# Designing an antibody against a DUF1631 domain-containing protein

The target was a DUF1631 domain-containing protein from Alphaproteobacteria, possibly a single domain of it. The site combined helical surfaces with neighbouring loops.

Target sequence: MSSLAKLTIKPVTRQTKLSPIEARRNKLLTAIDEQLQVADAAMRGEEYAVTLSRWSKNDAGEKVRVQRQKVVRSWFFAQDGGFYVQCKYGSKAIALSKDGNAVFVKQLADVKPVLETLRSATANGELDAYVAMAINTRKNRDKLAS

Starting antibody Fv: VH: QVQLVQSGAEVKKPGSSVKVSCKASGGSILEFVISWVRQAPGQGLEWMGWIIPLFEQTNYAQKFQGRVIITADESSNTAYMELNSLKSEDTAVYYCAKELDSIEGDGGEEEEEEDAIWGQGTMVTVSS VL: DIVLTQTPLSLPVSLGDQASISCRSSQSLLDSNGNIYLHWYLQKPGQSPKLLIYKASNRASGVPDRFSGSGSGTDFTLKISRVEAEDLGVYFCSQDYDVRTITFGAGTKLELK

This is the structural model for those sequences.
């Protein structure tokens, strides 16, 4: 018996392109990780900023690389004697349940644990349907507000 | 790859009800808006209503308000359309369809489209 | 409700002909963001409808470039530059401008002379 006959040999093509669902998860995970930094900074009474790098044209019309600081807007805000934590995909806040679009906590220190929970839920696929619905340009979370 | 597979043809008497199923594969119906559309023999398309299963929200065309009930079941990944008080003019092929999504790209750049996907249709014949 | 009027209702062609189908809406399908909520479907004989063109001018995945859509506001056109046998069937325009109400045109049957 040949040495190869002992192996399970199958045809395969390596897949390097993420599915739309996996790509959406990764984008949301990245945004949550950024919001964890925002929450940490807020605990210190600070804003969190990131460096953006992009091509631009100078006064002579030459293409140059420009860097600038941008303050990251928080998903959380103080209201009703505590804090609401939204979850956003791009610029869109997503629903987190059939009837709710934010998590309420009483203290700023509680925001980070909520973000960690949202991170786990995202990784497990628990938010996939809510993300899909939020990015539907016509039938997003505005239905919940009515 | 999303597919919608509908239940088989039915023959019904006037005054009865029909419930057509629409099972999704290749994706969760919680991510879809599911419309129901019918087509009488030799006629055009007539929209009946939609459901957003994730939110259990429905909207019905005025013509069918009070006679149509659209539901979904997450565990079976299936949507349903029930049409009550059947009349001979309800004889048609009934389709379920995943509605077209327009998905905003990162930074508002390229939209990633998901095609509208239709089931194969279910013939419902109402005759005495 | 938004009424879509298709013309012609029947379009006999020879293979290789150019074909043009019109859809007129009773009101503008253009929103304040510049999106146009007019779509085109093809229903081949014995099949369910399939999306061809979305948002007036965008070809759906796998749709040949001989199909093109144009129009803005209330008047829309679907063109087929060179009709092939697989293009025969009934073409429907559809609107979802009002998220609560979807309507269809009556259809245009593209058939051989």
């Amino acid at each position: 018996m040949s040495s190869l006959a002992k192996l399970t040999i199958k045809p395969v093509t390596r897949q390097t392109k993420l599915s739309p669902i996996e790509a959406r998860r990764n984008k949301l995970l990245t945004a949550i990780d950024e919001q964890l930094q925002v929450a940490d900074a807020a605990m210190r009474g600070e804003e969190y900023a990131v460096t953006l790098s992009r091509w631009s044209k100078n006064d002579a019309g030459e293409k140059v690389r420009v860097q600038r600081q941008k303050v990251v807007r928080s998903w959380f805000f103080a209201q009703d004697g505590g804090f609401y934590v939204q979850c956003k995909y791009g610029s869109k806040a997503i629903a987190l349940s059939k009837d709710g679009n934010a998590v309420f906590v009483k203290q700023l220190a509680d925001v980070k644990p909520v973000l960690e929970t949202l991170r786990s839920a995202t990784a497990n696929g628990e938010l996939d349907a809510y993300v899909a619905m939020a990015i539907n340009t016509r039938k997003n979370r505005d239905k919940l507000a009515s | 790859q999303v597919q919608l597979v509908q239940s088989g043809a039915e023959v019904k008497k006037p005054g009865s009800s029909v419930k057509v199923s629409c099972k999704a594969s290749g994706g969760s119906i919680l991510e879809f808006v599911i419309s129901w559309v019918r087509q009488a023999p030799g006629q055009g398309l007539e929209w009946m209503g939609w459901i957003i299963p994730l939110f259990e929200q429905t909207n019905y065309a005025q013509k069918f308000q009070g006679r149509v009930i659209i539901t979904a079941d997450e565990s079976s990944n299936t949507a349903y359309m029930e049409l009550n008080s059947l009349k001979s003019e309800d004889t048609a092929v009934y389709y379920c369809a995943k509605e077209l999504d327009s998905i905003e790209g990162d930074g508002g750049e390229e939209e990633e489209e998901e095609d509208a996907i239709w089931g194969q249709g279910t013939m419902v014949t109402v005759s005495s | 409700d938004i009424v879509l009027t298709q013309t012609p209702l029947s379009l006999p062609v020879s293979l290789g002909d150019q074909a043009s189908i019109s859809c007129r809406s009773s009101q503008s399908l253009l929103d304040s963001n510049g999106n146009i909520y007019l779509h085109w479907y093809l229903q081949k004989p014995g099949q369910s409808p399939k999306l061809l063109i979305y948002k007036a001018s965008n070809r759906a995945s796998g749709v040949p470039d001989r199909f093109s859509g144009s129009g803005s506001g209330t008047d829309f056109t679907l063109k087929i530059s060179r009709v092939e046998a697989e293009d025969l069937g009934v073409y429907f325009c559809s609107q979802d401008y009002d998220v609560r109400t979807i309507t269809f045109g009556a259809g245009t049957k593209l058939e051989l002379k």

HC and LC mark the antibody's heavy- and light-chain residues, numbered sequentially along each chain. Residues without a prefix belong to the target. All structures and binding changes were computed, and none was confirmed by measurement. Each variant was built on the best design so far, the baseline, and compared with it.

## CDR-H3 and the light-chain loops

The first variant was HC G108→V + LC D31→Y. The glycine, in CDR-H3, had no steady contact, and the aspartate, in CDR-L1, only grazed R138. The pair tightened the predicted hold on the target and became the baseline. Valine packed against helical A23 and K27, and tyrosine against R138. Added contact surface probably helped, though neither change was tested alone.

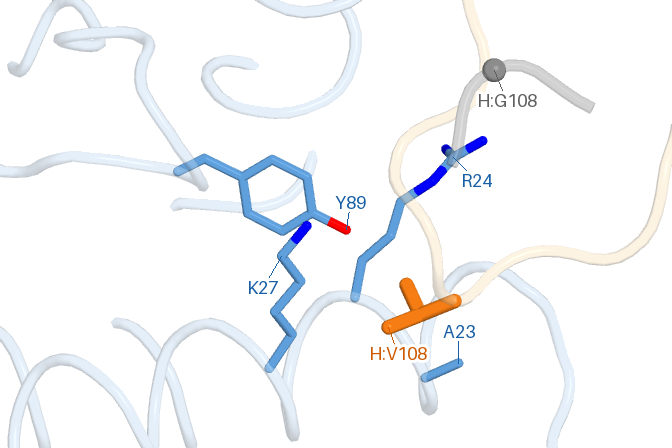
HC G108→V near A23, R24, K27 and Y89, with the old binder laid onto the new pose, the old side chain gray, the new one orange and target residues blue. Each close-up shows one of several predicted models, with close polar atoms joined by dashes; the description keeps to bonds found in a majority of the models.

Next came HC S102→D + LC Y97→F. The CDR-H3 serine hydrogen-bonded to N136 and T137 and packed on R138, while the CDR-L3 tyrosine bonded to R138 through its backbone. For predicted binding, the pair was neutral, and it was set aside. Aspartate gained bonds to T137 and a salt bridge with R138 but gave up N136, perhaps an even trade. Phenylalanine preserved the backbone bond.

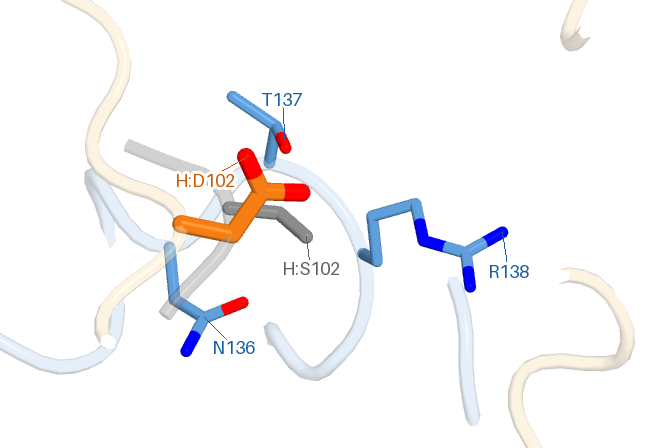
HC S102→D beside N136, T137 and R138.

## The helical surfaces

In HC L54→Y + HC D106→Q, the CDR-H2 leucine had packed on A129, Y130 and M133. The CDR-H3 aspartate had formed a salt bridge with R24 and hydrogen bonds with K27 and Y89. The pair was predicted to be strongly affinity-reducing and was dropped. No reliable pose emerged. Tyrosine may have crowded the hydrophobic patch, and glutamine lacked the charge to pair with R24.

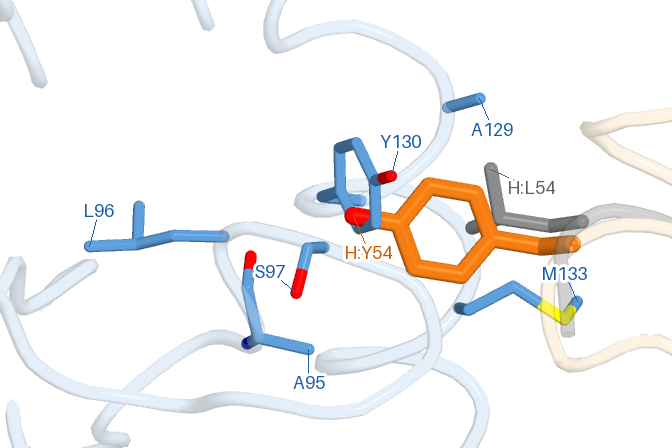
HC L54→Y near A95, A129, Y130 and M133, laid onto the baseline pose.

HC L30→R + HC E104→G + HC D106→H replaced a CDR-H1 leucine that brushed A129 and M133, a glutamate resting on T137, and the same aspartate. Per the model, this probably lowered affinity, and the baseline stood. The pose was uncertain, but removing acids and adding arginine plausibly suited this basic site poorly.

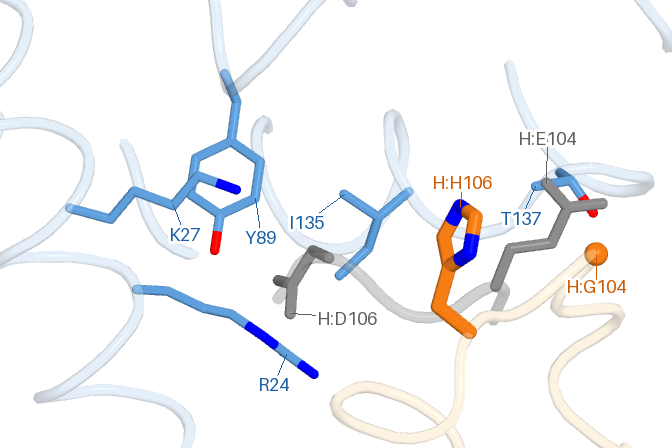
HC D106→H + HC E104→G near R24, K27, Y89, I135 and T137, laid onto the baseline pose.

## The segment from M133 to L144

HC F32→G + HC W50→R exchanged a CDR-H1 phenylalanine at the fringe of M133 and a CDR-H2 tryptophan packed on L144. The modelled hold stayed about as it was, so neither was kept. Arginine paired with D142, and the pose shifted, moving the HC E99 salt bridge from K139 to R138. The new ion pair may have offset lost packing.

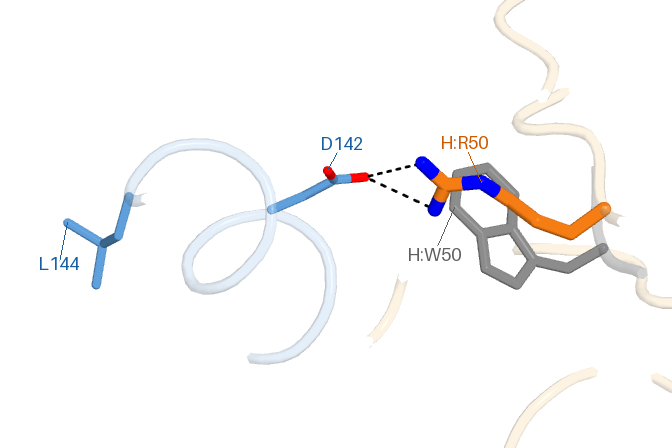
HC W50→R beside D142 and L144.

The next variant was HC V33→D + LC Y37→R + LC D96→L. The CDR-H1 valine had packed on K139 and the CDR-L1 tyrosine on R138, to which the CDR-L3 aspartate's backbone bonded. For predicted binding, the combination was highly detrimental and was discarded. With no dependable pose, the cause was unclear, although arginine facing R138 could have been repelled.

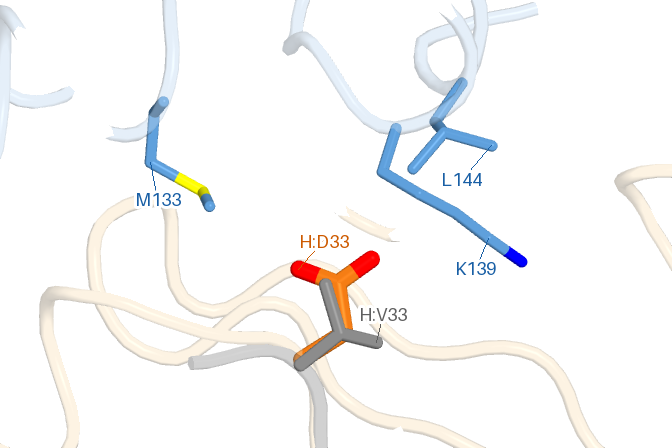
HC V33→D near M133, K139 and L144, laid onto the baseline pose.

HC S102→D + HC G105→D revisited the serine beside N136, T137 and R138, along with a CDR-H3 glycine lacking steady contacts. The pair was computed to be affinity-enhancing and became the baseline. In a shifted pose, HC D102 hydrogen-bonded to T137 and formed a salt bridge with R141, while HC V33 and HC E99 turned from K139 to R138. HC D105 found no steady partner. Because HC S102→D had appeared in a neutral variant, its value may have depended on the pose or the accompanying change.

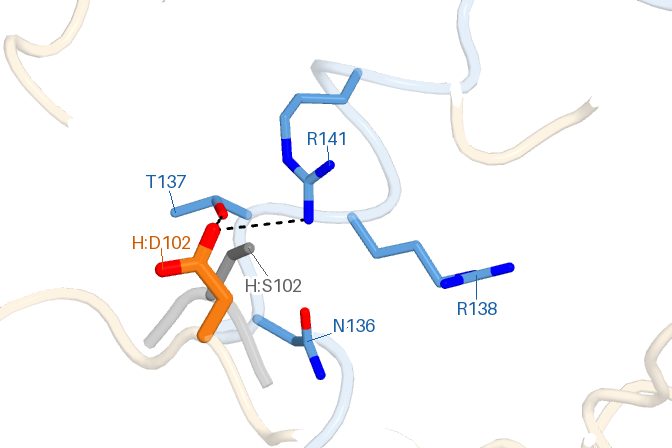
HC S102→D among N136, T137, R138 and R141.

## CDR-H1, CDR-H2 and their neighbours

In HC F55→R + LC N33→Y + LC Y37→K, the CDR-H2 phenylalanine had packed on A95, Y130 and M133. In CDR-L1, the asparagine had skimmed T137 and the tyrosine had lain against R141. Per the model, affinity probably fell sharply, and the variant was dropped. No pose could be trusted. Positive charges on a hydrophobic patch and beside an arginine were both plausible causes.

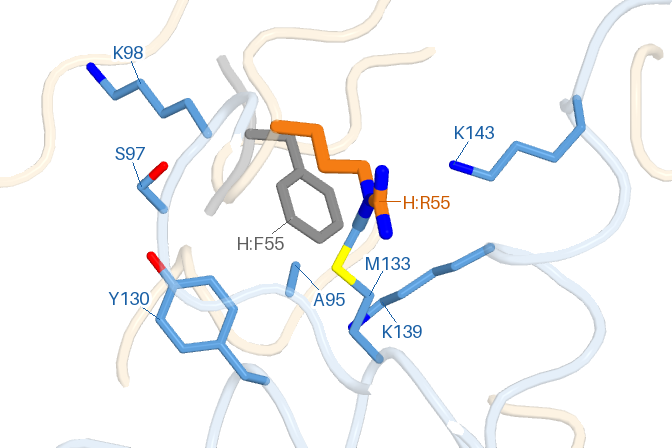
HC F55→R near A95, K98, Y130 and M133.

HC E31→M + HC D105→N + HC V108→G altered a CDR-H1 glutamate that touched A129 near the like-charged D128, the unpartnered aspartate, and the valine now covering P20, A23 and R24. The predicted hold was essentially unchanged, as was the baseline. The pose shifted, and methionine spread over I21, D128, A129 and A132, while asparagine and glycine made no steady contact. Gains at one helix may have balanced losses at the other.

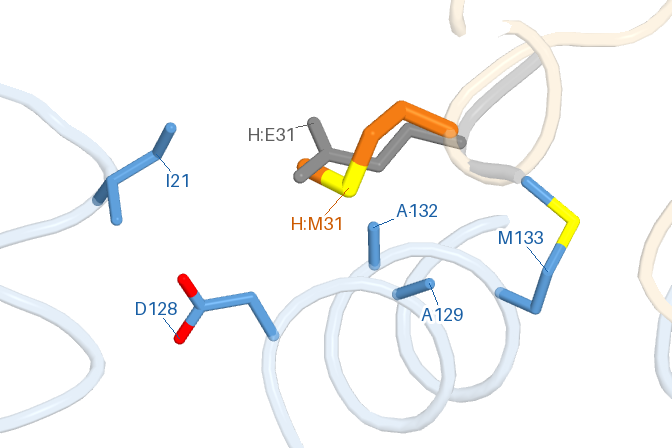
HC E31→M beside I21, D128, A129, A132 and M133.

HC F32→N + HC D102→A + LC Y37→W replaced the phenylalanine bordering M133, the aspartate engaging T137 and R141, and the tyrosine on R141. For modelled binding, this was detrimental, and it was not kept. Asparagine remained peripheral, and tryptophan packed on R138. Alanine retained the backbone bonds to T137 but lost the side-chain bond and the R141 salt bridge, a possible source of the decline.

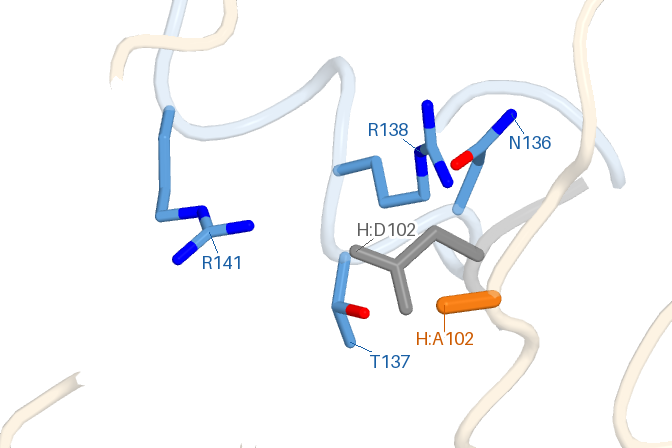
HC D102→A beside N136, T137, R138 and R141.

## The margins of the interface

In HC D115→K + LC Y97→F, the CDR-H3 aspartate had no steady contact and the tyrosine scarcely reached R141. The pair was predicted to be affinity-enhancing and became the baseline. Neither replacement added a contact, and LC D96 lost a salt bridge with R141, so the contacts did not explain the gain.

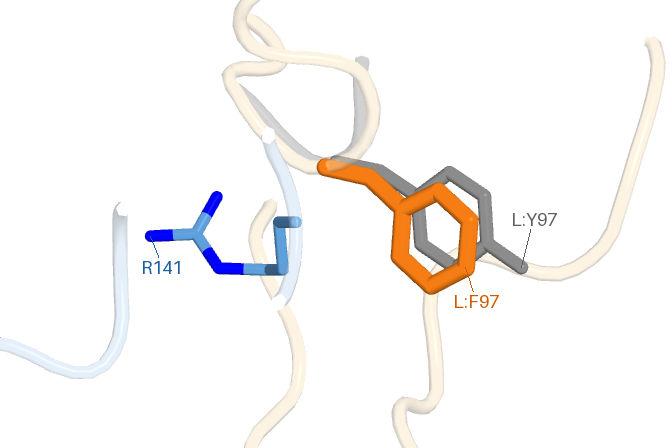
LC Y97→F near R141.

HC E31→A + HC Q57→I changed the glutamate on A129 and a CDR-H2 glutamine at the edge of D142. Per the model, this probably did not alter affinity, and the baseline remained. Alanine still touched A129, and isoleucine only brushed R141 and L144. Nearby heavy-chain contacts moved from R138 to K139, apparently with little net effect.

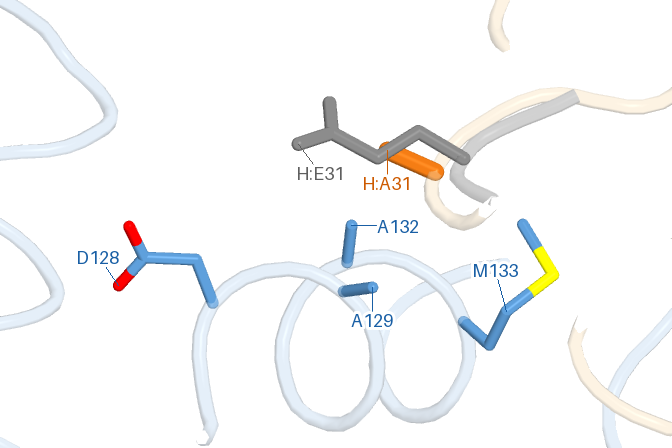
HC E31→A near D128, A129, A132 and M133.

HC V33→T + HC V108→G replaced the valine on R138 and the valine on P20, A23 and R24. The predicted hold became much looser, and the pair was discarded. Threonine packed on K139, glycine had no steady contact, and the shifted pose lost the salt bridges from HC E99 to R138 and HC D102 to R141. A similar rearrangement had accompanied HC V108→G in a neutral variant, so the threonine, or the absence of methionine's compensating contacts, may have mattered.

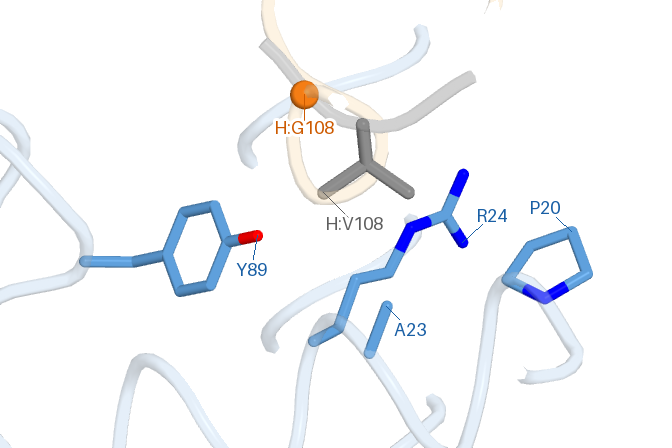
HC V108→G beside P20, A23, R24 and Y89.

HC E31→A + HC D101→Q + LC T101→A combined the change facing A129 with changes to CDR-H3 and CDR-L3 residues lacking steady contacts. For predicted binding, the set was beneficial, and it became the baseline. HC A31 kept its A129 contact, HC Q101 grazed N136, and LC A101 made no steady contact. Removing a charge near D128 might have helped, but that change had also appeared in a neutral variant, leaving the gain largely unexplained.

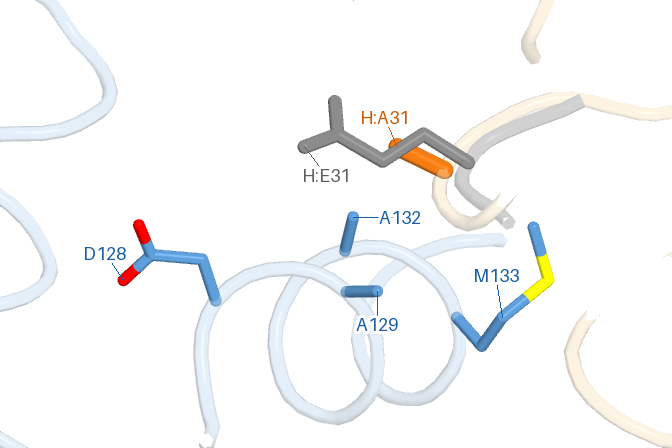
HC E31→A facing D128, A129, A132 and M133.

## Around T137 and R141

In HC D102→S + LC V99→P, the aspartate had engaged T137 and R141, and the CDR-L3 valine had packed on R138, R141 and D142. The pair was computed to be affinity-reducing and was dropped. Proline kept those partners, but serine retained only a backbone bond to T137, and HC D106 lost R24 and K27. Weaker anchoring of CDR-H3 was a likely reason.

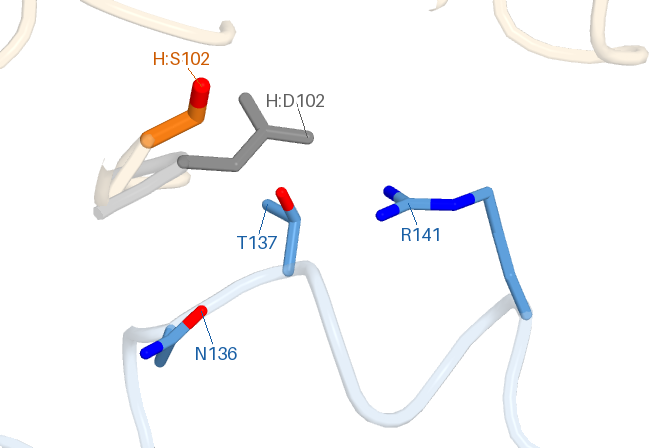
HC D102→S beside N136, T137 and R141.

HC A31→E + LC Y31→S replaced the alanine on A129 and a tyrosine that packed on R141 and hydrogen-bonded to the N140 backbone. Per the model, affinity probably decreased, so the baseline stood. Glutamate touched A129 and A132 but again lay near D128, while serine made no steady contact. Repulsion, loss of the aromatic contact or both could have been responsible.

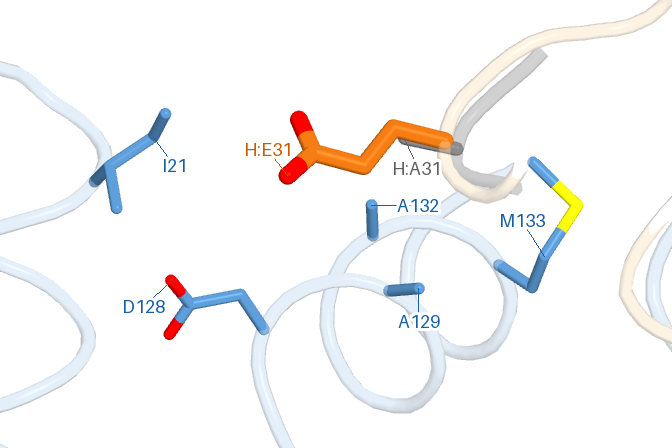
HC A31→E near I21, D128, A129, A132 and M133.

HC D102→N + LC F97→Y changed the aspartate linking T137 and R141 and the phenylalanine bordering R141. The modelled hold loosened, and neither was kept. Tyrosine remained peripheral. Asparagine preserved the T137 hydrogen bonds but lost the R141 salt bridge, suggesting that charge mattered beyond shape. However, the variant also reversed part of an earlier gain and lost the HC E104 and HC D106 salt bridges.

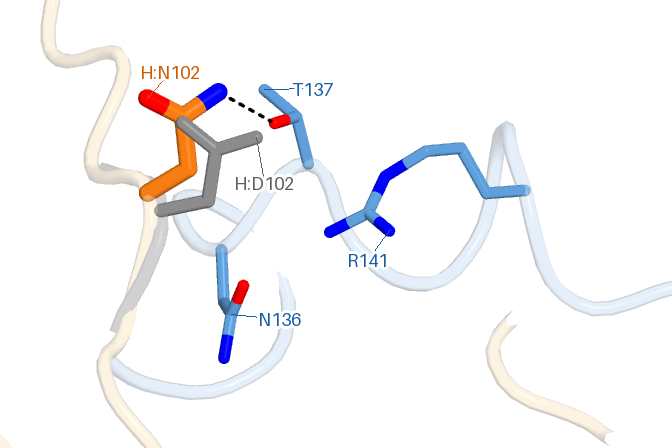
HC D102→N beside N136, T137 and R141.

## The resulting interface

The best design carried HC E31→A + HC D101→Q + HC S102→D + HC G105→D + HC G108→V + HC D115→K + LC D31→Y + LC Y97→F + LC T101→A. Its predicted binding was far better than that of the start, with a confidently modelled interface.

Final sequence: VH: QVQLVQSGAEVKKPGSSVKVSCKASGGSILAFVISWVRQAPGQGLEWMGWIIPLFEQTNYAQKFQGRVIITADESSNTAYMELNSLKSEDTAVYYCAKELQDIEDDGVEEEEEEKAIWGQGTMVTVSS VL: DIVLTQTPLSLPVSLGDQASISCRSSQSLLYSNGNIYLHWYLQKPGQSPKLLIYKASNRASGVPDRFSGSGSGTDFTLKISRVEAEDLGVYFCSQDFDVRAITFGAGTKLELK

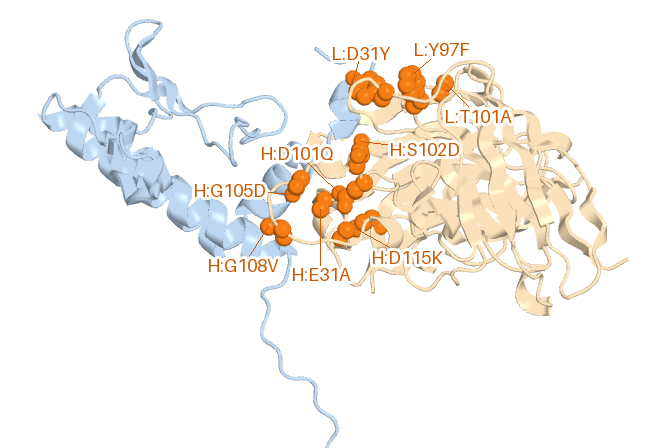
The final complex, with the target pale blue, the binder pale orange and side chains differing from the start as orange spheres.

Because changes came in groups, individual preferences remained inferences. The predictions favored acids facing the target's basic residues, notably HC D102 at T137 and R141, and HC D106 at R24 and Y89. HC E56, HC E99 and HC E104 added salt bridges with K98, R138 and K92. They also favored hydrophobic packing, with HC L54 and HC F55 on the Y130 and M133 patch, HC V33 on R138, and HC V108 on P20, A23 and R24. Tyrosines at LC 31 and LC 37 suited R141, and an uncharged residue at HC 31 suited the neighbourhood of D128.

The predictions argued against removing the charge at HC 102 or HC 106, placing a basic residue at HC 55 or LC 37, enlarging HC 54 to tyrosine, or making HC 33 polar.